The starting design is an antibody Fv, a paired heavy and light chain, posed against YajC from Anaerococcus, a subunit of the bacterial preprotein translocase. Everything reported here, structures and outcomes alike, comes from computation; nothing has been measured at the bench. Whether any of these designs really binds is unknown.

Target (YajC, possibly one domain of it): MLMKLEYIILIILLFGFYEKSLKDNKIHRKNREYVNDNLKVGSKITTFSGIIGEVTNIQGEVVTILSGEYDSATKLKIKKSEIENILS
Starting design (heavy chain, then light chain): VH: QVQLQQPGAELVRPGASVKLSCKASGYTFTKRYINWFKQRPDQGLEWIGRILPLDGEAHYNQKFKDKAILTVDRSSSTAYMQLSSLTSEDSAVYYCTRDDYSLFSGYLSDYWGQGTSVTVSS VL: DVVMTQTPLSLPVSLGDQASISCRSSQTLVDNNGNTYLHWYLQKPGQSPKLLIYKVSNRASGVPDRFSGSGSGTDFTLKISRVEAEDLGVYFCSQALQLPKTFGGGTKLEIK

Co-folded model of the target and the binder:
């Protein structure tokens, strides 16, 4: 069966998407492991949605953060998986 | 003007309990942590814990977990620390402080009470 | 817990001298954004501690410019260029990166 150039290009694109997907999954898994290993009460964190706060309580996969400043400060419950970075 | 008022001294017997007060004024009491520190003569400061008056949630230094209980009375803007089973090792000056709550300040204690001197004597 | 080590424990000086106080932490005090959470407090005789320097080198309100802080990572220094009588007392370094909050053992600045 004769392979056309367009099939070769499609195969290359599919391999590229596959390799990118594997790399992204590994990066996301490492981030979750880092957060699980280092998150504690008092950690300052950011979420993927851009919320910034200080962890006040951890109950399994639910994390309570104090967000906002001074009189506007409030407690929010977030999923641990929403935590992008531990700033400190 | 931010102020944290503490009584000057307490004399207590070994084995007893004492409840230290810290009356806050000049800011929104519910939205800032109140910390407690212990200072013995010729020693550094030790962090006992902190409490958020908004909901009364407290965090403790593991060293003091069985010694100190932090509470608040929101109606009087007063934080309390109860010390139990007092021994001579508990004789110290105890400070309450307010945290500066900002992402980039860390756990900065920007206002301090005058301290309460606790003396445990038989 | 982060251990904070201050040296010297006692620093006798003459008025007008330069004084230098060292503080070392058992681990880095730098967060992921490059902020360093090392603070200095002064406790004058009979008084509660007062904030002197925050985040290594920033003077608190009302602190004279003869006070300066420096350092990075785990090694920090507080300098007083010309010691005055009002500067006498005990100096503490403090880490504010993580709980529990921890302090150095203190350095007593006194007249020799």
């Amino acid at each position: 069966m004769l392979m056309k150039l367009e099939y070769i290009i499609l195969i290359i694109l599919l391999f590229g998407f596959y390799e990118k997907s594997l790399k992204d999954n590994k990066i996301h898994r490492k981030n979750r492991e880092y957060v699980n290993d280092n998150l504690k009460v008092g950690s300052k964190i950011t979420t993927f949605s851009g919320i910034i706060g200080e962890v006040t309580n951890i109950q399994g996969e639910v994390v309570t953060i104090l967000s906002g400043e001074y009189d506007s400060a409030t407690k929010l419950k977030i999923k641990k998986s929403e935590i992008e970075n531990i700033l400190s | 003007q931010v102020q944290l008022q503490q009584p000057g001294a307490e004399l207590v017997r070994p084995g007893a309990s004492v409840k230290l007060s810290c009356k806050a004024s000049g800011y929104t009491f519910t939205k800032r942590y109140i910390n407690w520190f212990k200072q013995r003569p010729d020693q550094g400061l030790e962090w006992i814990g902190r409490i958020l008056p908004l909901d009364g949630e407290a965090h403790y230094n593991q060293k003091f977990k069985d010694k100190a209980i932090l509470t608040v009375d929101r109606s009087s803007s007063t934080a309390y620390m109860q010390l139990s089973s007092l021994t001579s090792e508990d004789s110290a000056v105890y400070y309450c402080t307010r945290d500066d709550y900002s992402l980039f300040s860390g756990y900065l204690s920007d206002y301090w009470g005058q301290g309460t001197s606790v003396t445990v004597s038989s | 817990d982060v251990v904070m080590t201050q040296t010297p424990l006692s620093l006798p000086v003459s008025l007008g001298d330069q004084a230098s106080i060292s503080c070392r932490s058992s681990q880095t005090l730098v967060d992921n954004n490059g902020n360093t959470y090392l603070h200095w407090y002064l406790q004058k005789p009979g008084q509660s501690p007062k904030l002197l320097i925050y985040k290594v080198s920033n003077r608190a309100s009302g602190v004279p410019d003869r006070f300066s802080g420096s350092g990075s990572g785990t090694d920090f220094t507080l300098k007083i260029s010309r010691v005055e009588a009002e500067d006498l007392g005990v100096y503490f370094c403090s880490q504010a990166l993580q709980l529990p909050k921890t302090f150095g053992g203190g350095t007593k600045l006194e007249i020799k």

Residues are numbered sequentially along each chain, not by an antibody scheme. In the starting pose the heavy chain covers most of the site. Heavy R50 forms a salt bridge with the target's E54, while heavy D55 and E57 do the same with its K75. Heavy K31 and R32 lie over the target's D71 and Y70. In the third heavy loop, Y101 rests on the target's L66, G68 and E69, and L103 covers its K44 and I52. The light chain holds the target's C-terminal end: light D31, N32 and N33 lie against L87, with L97 beside S88. This is the first working design.

Round 1 makes two mutations, heavy K31Q and light D31G. The pair is a poorer predicted binder, so the working design stays as it is. Before the change, heavy K31 lies against the target's D71 and its side chain hydrogen-bonds to the backbone of A73, while light D31 covers L87 and S88. The model doesn't place either new residue reliably, so their contacts can't be read. One likely contribution is that glycine has no side chain with which to cover L87 and S88, but the two mutations aren't separated here.

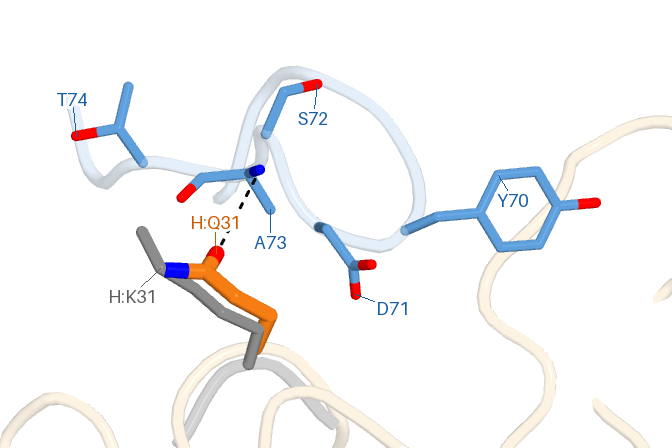
Close-up of heavy K31Q, with the old side chain in gray, the new one in orange and the target's Y70, D71, S72, A73 and T74 in blue. Dashes in these pictures mark polar contacts in a single prediction; only those that persist from model to model count as bonds in the text.

Round 2 makes the mutations Y33F and L52Q, both in the heavy chain. Together they give a better predicted binder, which becomes the working design. Heavy Y33 has only marginal contact with the target's T56 and L66; F33 sits firmly against L66. Heavy L52 grazes L66 and K75, whereas Q52 hydrogen-bonds to K75 and lies against it. The likely reason is a closer match of character, a greasy ring on a greasy leucine and a polar side chain beside a charged lysine. Some contacts are lost elsewhere, including the hydrogen bonds from heavy T28 to D71 and from heavy K31 to the backbone of A73. The mutations arrive together, so neither earns the credit alone.

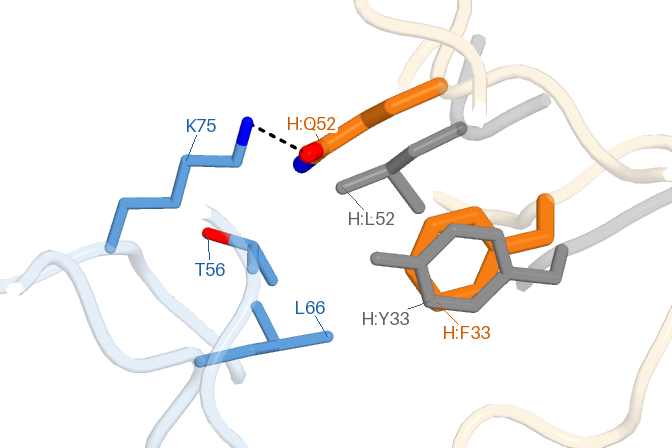
Close-up of heavy L52Q and heavy Y33F, with the target's T56, L66 and K75.

Round 3 tries heavy R50K with heavy Y101L. This is a far poorer predicted binder, and the working design is kept. Heavy R50 forms a salt bridge with the target's E54. Heavy Y101 lies over L66, Y70 and A73, and its backbone pairs with the backbone of Y70. Neither replacement is placed with any confidence. Lysine keeps the positive charge but is a different shape from arginine, so it may hold E54 less well; the share owed to Y101L stays open.

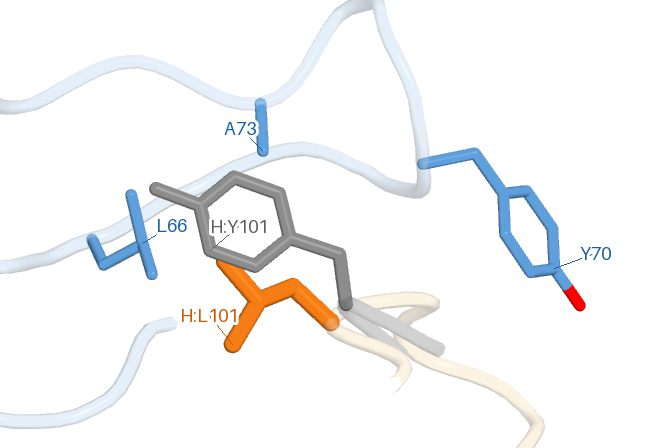
Close-up of heavy Y101L, laid onto the earlier design's pose, with the target's L66, Y70 and A73.

Round 4 brings heavy R32W and heavy Q52G. The outcome is again a far poorer predicted binder, and the working design doesn't change. Here heavy R32 covers the target's Y70 and makes a salt bridge with D71, while heavy Q52 hydrogen-bonds to K75. The new residues have no dependable position in the model. A plausible reason is that both mutations take away a side chain suited to a charged partner: tryptophan can't offer arginine's positive charge to D71, and glycine has nothing to offer K75.

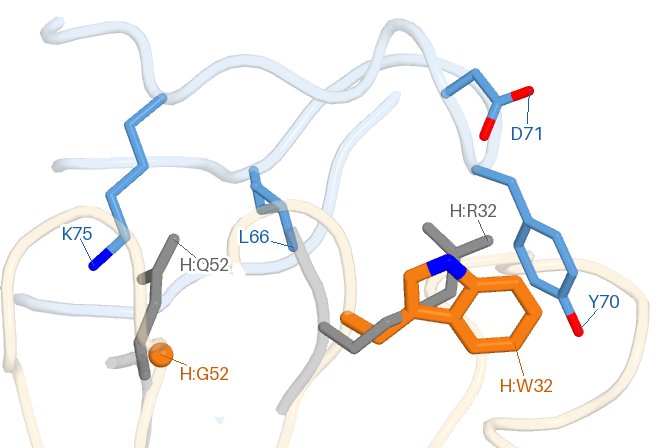
Close-up of heavy R32W and heavy Q52G, with the target's L66, Y70, D71 and K75.

Round 5 pairs heavy Q52F with light Q98H. The new version is a poorer predicted binder and is set aside. Heavy F52 still touches the target's K75 and adds contact with L66, but the hydrogen bond to K75 is gone. Light 98 has only slight contact with K40 before and after. The probable cost is that phenylalanine's side chain can't hydrogen-bond to the lysine, so the extra contact with L66 doesn't make up for it. Contacts also shift nearby: heavy R32 loses its salt bridge with D71, while heavy K31 regains its hydrogen bond to the backbone of A73.

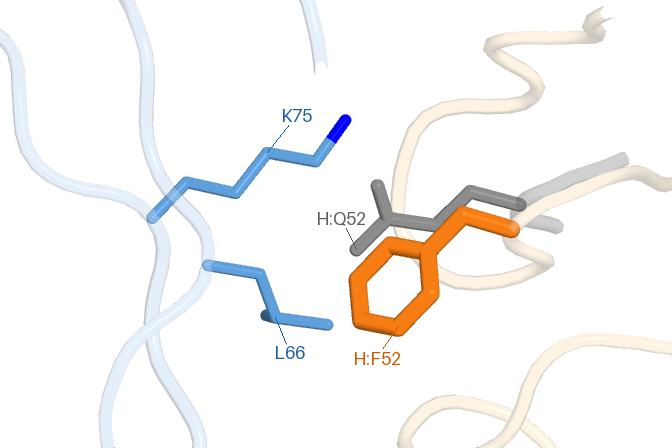
Close-up of heavy Q52F, with the target's L66 and K75.

Round 6 combines heavy L54E with light N32G. It is a better predicted binder and becomes the working design. Heavy 54 has no steady contact with the target as either leucine or glutamate. Light N32 hydrogen-bonds through its side chain to the backbone of the target's I86, lies against L87, and pairs backbone to backbone with L87. Glycine keeps only that last bond. The listed contacts therefore shrink while the prediction improves, and they don't explain why. Nor can the gain be assigned to one of the two mutations.

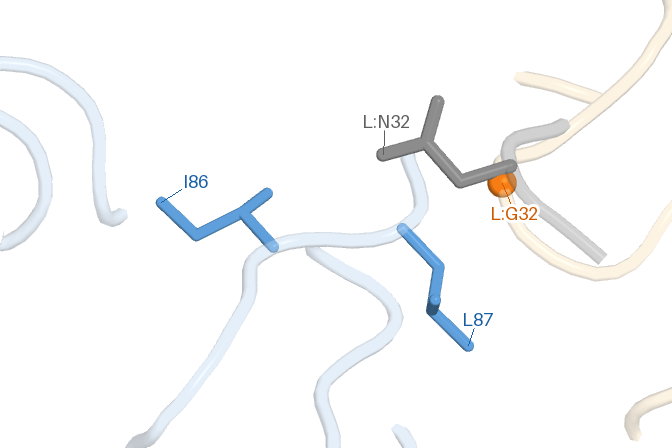
Close-up of light N32G, with the target's I86 and L87.

Round 7 stays in the first light-chain loop with D31L and G32D. The result is a poorer predicted binder, and the working design stands. Light L31 reaches more of the target than D31 does, touching K44 and S88 as well as L87. Light D32 lies against L87 but no longer makes the backbone pairing that G32 has there. Losing that pairing may outweigh the added contact. In the heavy chain, Y101 also comes away from Y70, and L103 from G53 and E54, though heavy E57, D100 and Y107 each pick up a contact.

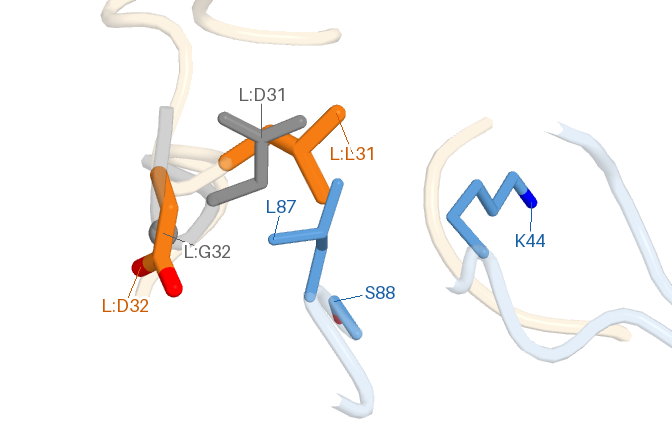
Close-up of light D31L and light G32D, with the target's K44, L87 and S88.

Round 8 makes heavy F33L and light L97F. It is a far poorer predicted binder, so nothing is carried forward. Heavy F33 lies against the target's L66, and leucine in its place only grazes it. Light F97 keeps every contact listed for L97: backbone hydrogen bonds to K44 and S88, and packing against S88. The visible loss is thus at heavy 33, where leucine, lacking the flat aromatic ring, seems to cover L66 less well. The contacts don't rule out a cost from the larger side chain at light 97.

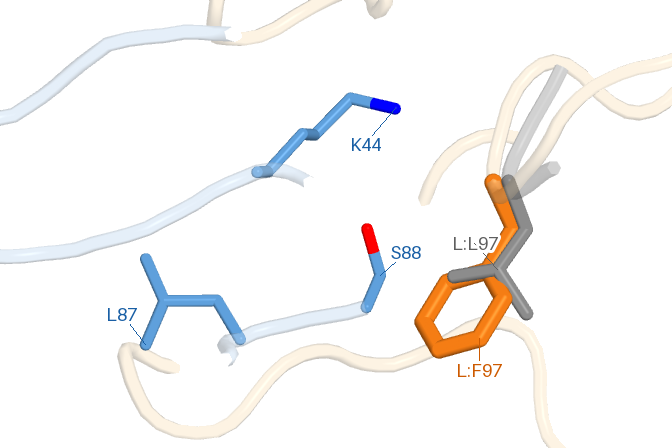
Close-up of light L97F, with the target's K44, L87 and S88.

Round 9 carries heavy K31Q and heavy L103F. As a predicted binder it is about level with the working design, which is retained. Heavy Q31 still lies against the target's D71 but drops the side-chain hydrogen bond to the D71 backbone. Heavy F103 still covers K44, I52 and G53, keeps its backbone hydrogen bond to E69, and loses only its contact with E54. Phenylalanine, like leucine, is large and hydrophobic, which probably explains why so much of this contact survives.

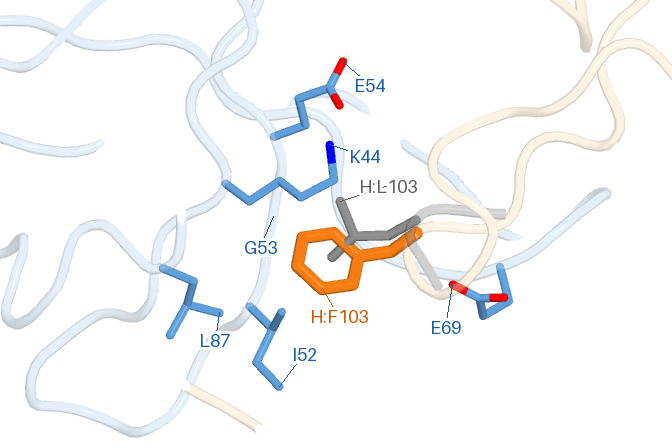
Close-up of heavy L103F, with the target's K44, I52, G53, E54, E69 and L87.

Round 10 tests heavy D55T together with heavy L103I. The pair is a far poorer predicted binder, and the working design holds. Heavy D55 has a salt bridge with the target's K75, and heavy L103 spans K44, I52, G53 and E54. Neither T55 nor I103 settles into a trustworthy position. Threonine has no charge to set against K75, which is a likely part of the loss; isoleucine is still hydrophobic, but its share can't be separated out.

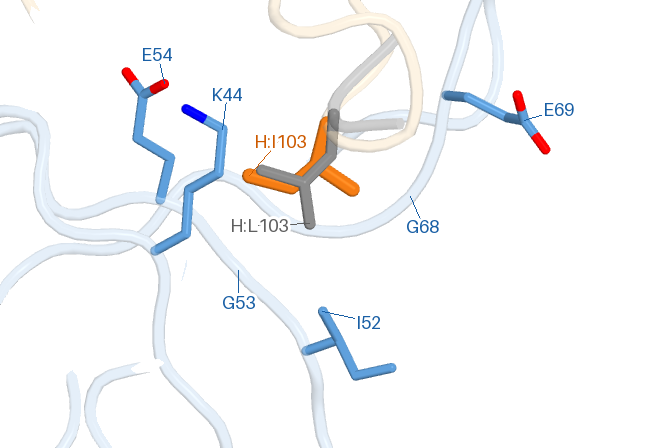
Close-up of heavy L103I, with the target's K44, I52, G53, E54, G68 and E69.

Round 11 makes heavy R32K and light D31V. This version is a poorer predicted binder and isn't adopted. Heavy K32 keeps the salt bridge with the target's D71 but loses arginine's contact with Y70. Light V31 only skims L87 and S88, where D31 sits firmly on L87. Lysine's charge alone may not replace arginine's combination of charge and broad contact. Small losses follow elsewhere, among them the backbone hydrogen bond from light A96 to K44.

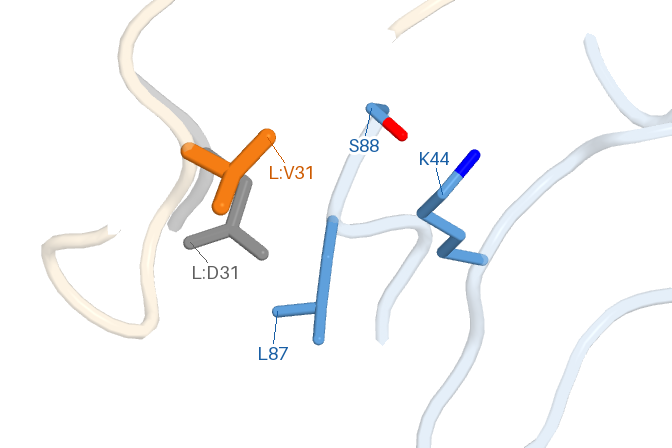
Close-up of light D31V, with the target's K44, L87 and S88.

Round 12 introduces heavy R32Y and light Y37W. The outcome is a far poorer predicted binder, and the working design is unchanged. Heavy Y32 lies against the target's Y70 and D71 and hydrogen-bonds to D71, so contact there is plentiful, but the salt bridge is gone. Light W37 loses the steady contact that Y37 has with K44. A likely reason is that tyrosine, being neutral, can't match arginine's charge opposite D71, though the loss at light 37 may matter too.

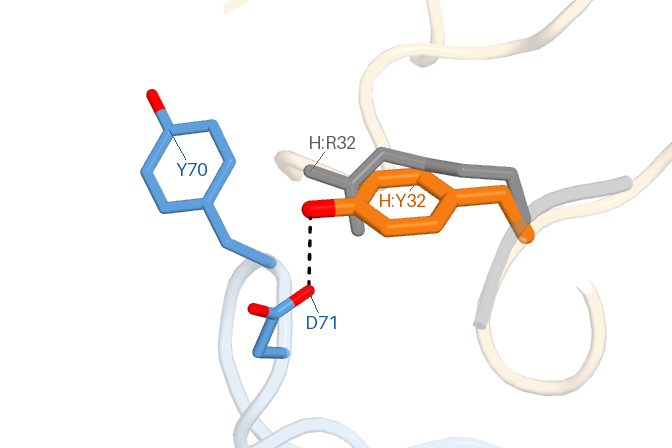
Close-up of heavy R32Y, with the target's Y70 and D71.

Round 13 turns to the third heavy loop with D99S and Y101Q. It is a better predicted binder and becomes the working design. Heavy 99 has no steady contact with the target before or after. Heavy Q101 keeps the backbone pairing with the target's Y70 and still lies against that residue, but it gives up tyrosine's contacts with L66 and A73. Heavy E57 gains contact with T56. These changes don't account clearly for the improvement, and the two mutations can't be told apart.

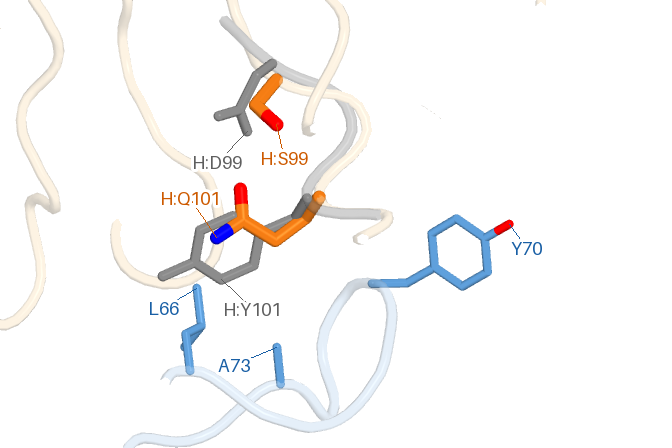
Close-up of heavy Y101Q and heavy D99S, with the target's L66, Y70 and A73.

Round 14 makes heavy L103Q and heavy F104N. This is a poorer predicted binder, so the working design remains. Heavy Q103 barely meets the target's I52, E69 and L87, losing leucine's firm cover over K44, I52, G53 and E54 as well as its backbone hydrogen bond to E69. Heavy N104 has only faint contact with E69 and Y70, where F104 rests squarely on E69. Both mutations swap a hydrophobic side chain for a polar one, which probably suits the surface around I52 less well.

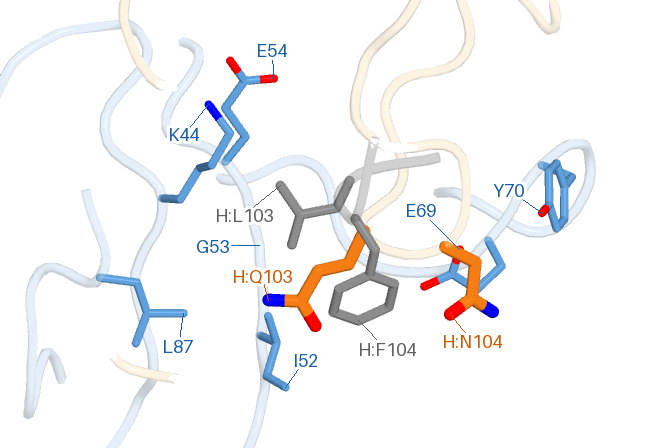
Close-up of heavy L103Q and heavy F104N, with the target's K44, I52, G53, E54, E69, Y70 and L87.

Round 15 places two large aromatics in the light chain, G32Y and L97W. It is a far poorer predicted binder and goes no further. Light Y32 covers the target's I52 and L87 but loses the backbone pairing with L87. Light W97 touches K44 and S88 but loses its backbone hydrogen bond to S88. Heavy Q101 also gives up its backbone pairing with Y70. The added bulk probably disturbs the close backbone contacts at this end of the site.

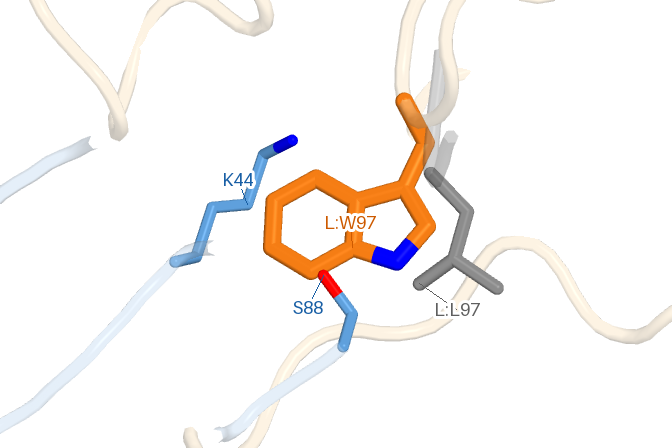
Close-up of light L97W, with the target's K44 and S88.

Round 16 makes heavy T28I and heavy Y107S. The result is a far poorer predicted binder, and the working design is kept. Heavy 28 hardly meets the target's D71 in either form. Heavy Y107 lies against E54 and L66, and S107 has no steady contact at all. Serine is probably too small to fill tyrosine's place. Other losses include the backbone hydrogen bonds from heavy L103 to E69 and from light L97 to K44.

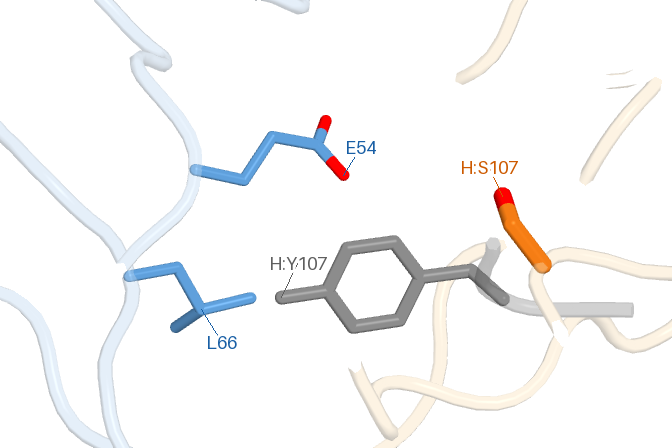
Close-up of heavy Y107S, with the target's E54 and L66.

The best design overall is the one from round 13. It carries heavy Y33F, L52Q, L54E, D99S and Y101Q, plus light N32G, and is a far better predicted binder than the starting design. Its modelled interface is held with moderate confidence.

Final design (heavy chain, then light chain): VH: QVQLQQPGAELVRPGASVKLSCKASGYTFTKRFINWFKQRPDQGLEWIGRIQPEDGEAHYNQKFKDKAILTVDRSSSTAYMQLSSLTSEDSAVYYCTRSDQSLFSGYLSDYWGQGTSVTVSS VL: DVVMTQTPLSLPVSLGDQASISCRSSQTLVDGNGNTYLHWYLQKPGQSPKLLIYKVSNRASGVPDRFSGSGSGTDFTLKISRVEAEDLGVYFCSQALQLPKTFGGGTKLEIK

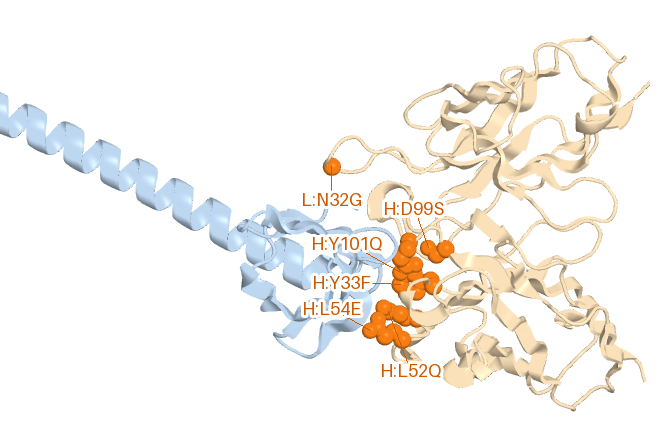
The whole final complex, with the target in pale blue, the binder in pale orange and the side chains that differ from the starting design shown as orange spheres.

What the predictions favor at this site is, first, matched charge. The target's D71 seems to want arginine at heavy 32: lysine, tyrosine and tryptophan all come out poorer, each alongside another mutation. Its E54 faces heavy R50, and its K75 faces heavy D55 and E57. R50K and D55T both appear in far poorer predicted binders, though never alone. At heavy 52, also near K75, glutamine is favored over phenylalanine and glycine. Heavy 31 looks more tolerant, since glutamine there appears once in a poorer design and once in a level one.

Second, the middle of the site favors hydrophobic cover. Heavy 33 does best as phenylalanine against L66. Heavy 103 favors a large hydrophobic residue over K44, I52 and G53: leucine is kept, phenylalanine is about level, and glutamine and isoleucine both fall in poorer pairs. Heavy Y107 is best left as a large aromatic over E54 and L66.

Third, the target's C-terminal end favors a compact light chain that keeps its backbone bonds. Glycine at light 32 is the best seen, with aspartate and tyrosine both in poorer designs. Light 97 is best left as leucine, without a bulky aromatic, and light 31 as aspartate, since glycine, leucine and valine all appear in poorer pairs. Light Y37 is also worth keeping against K44.

More contact isn't always better. Light D31L with G32D, and heavy R32Y with light Y37W, add contacts in places and still fall behind, while the gains that came with light N32G and heavy Y101Q aren't explained by contacts at all. Those two, and their partners heavy L54E and D99S, are best treated as useful leads whose separate effects are still unknown.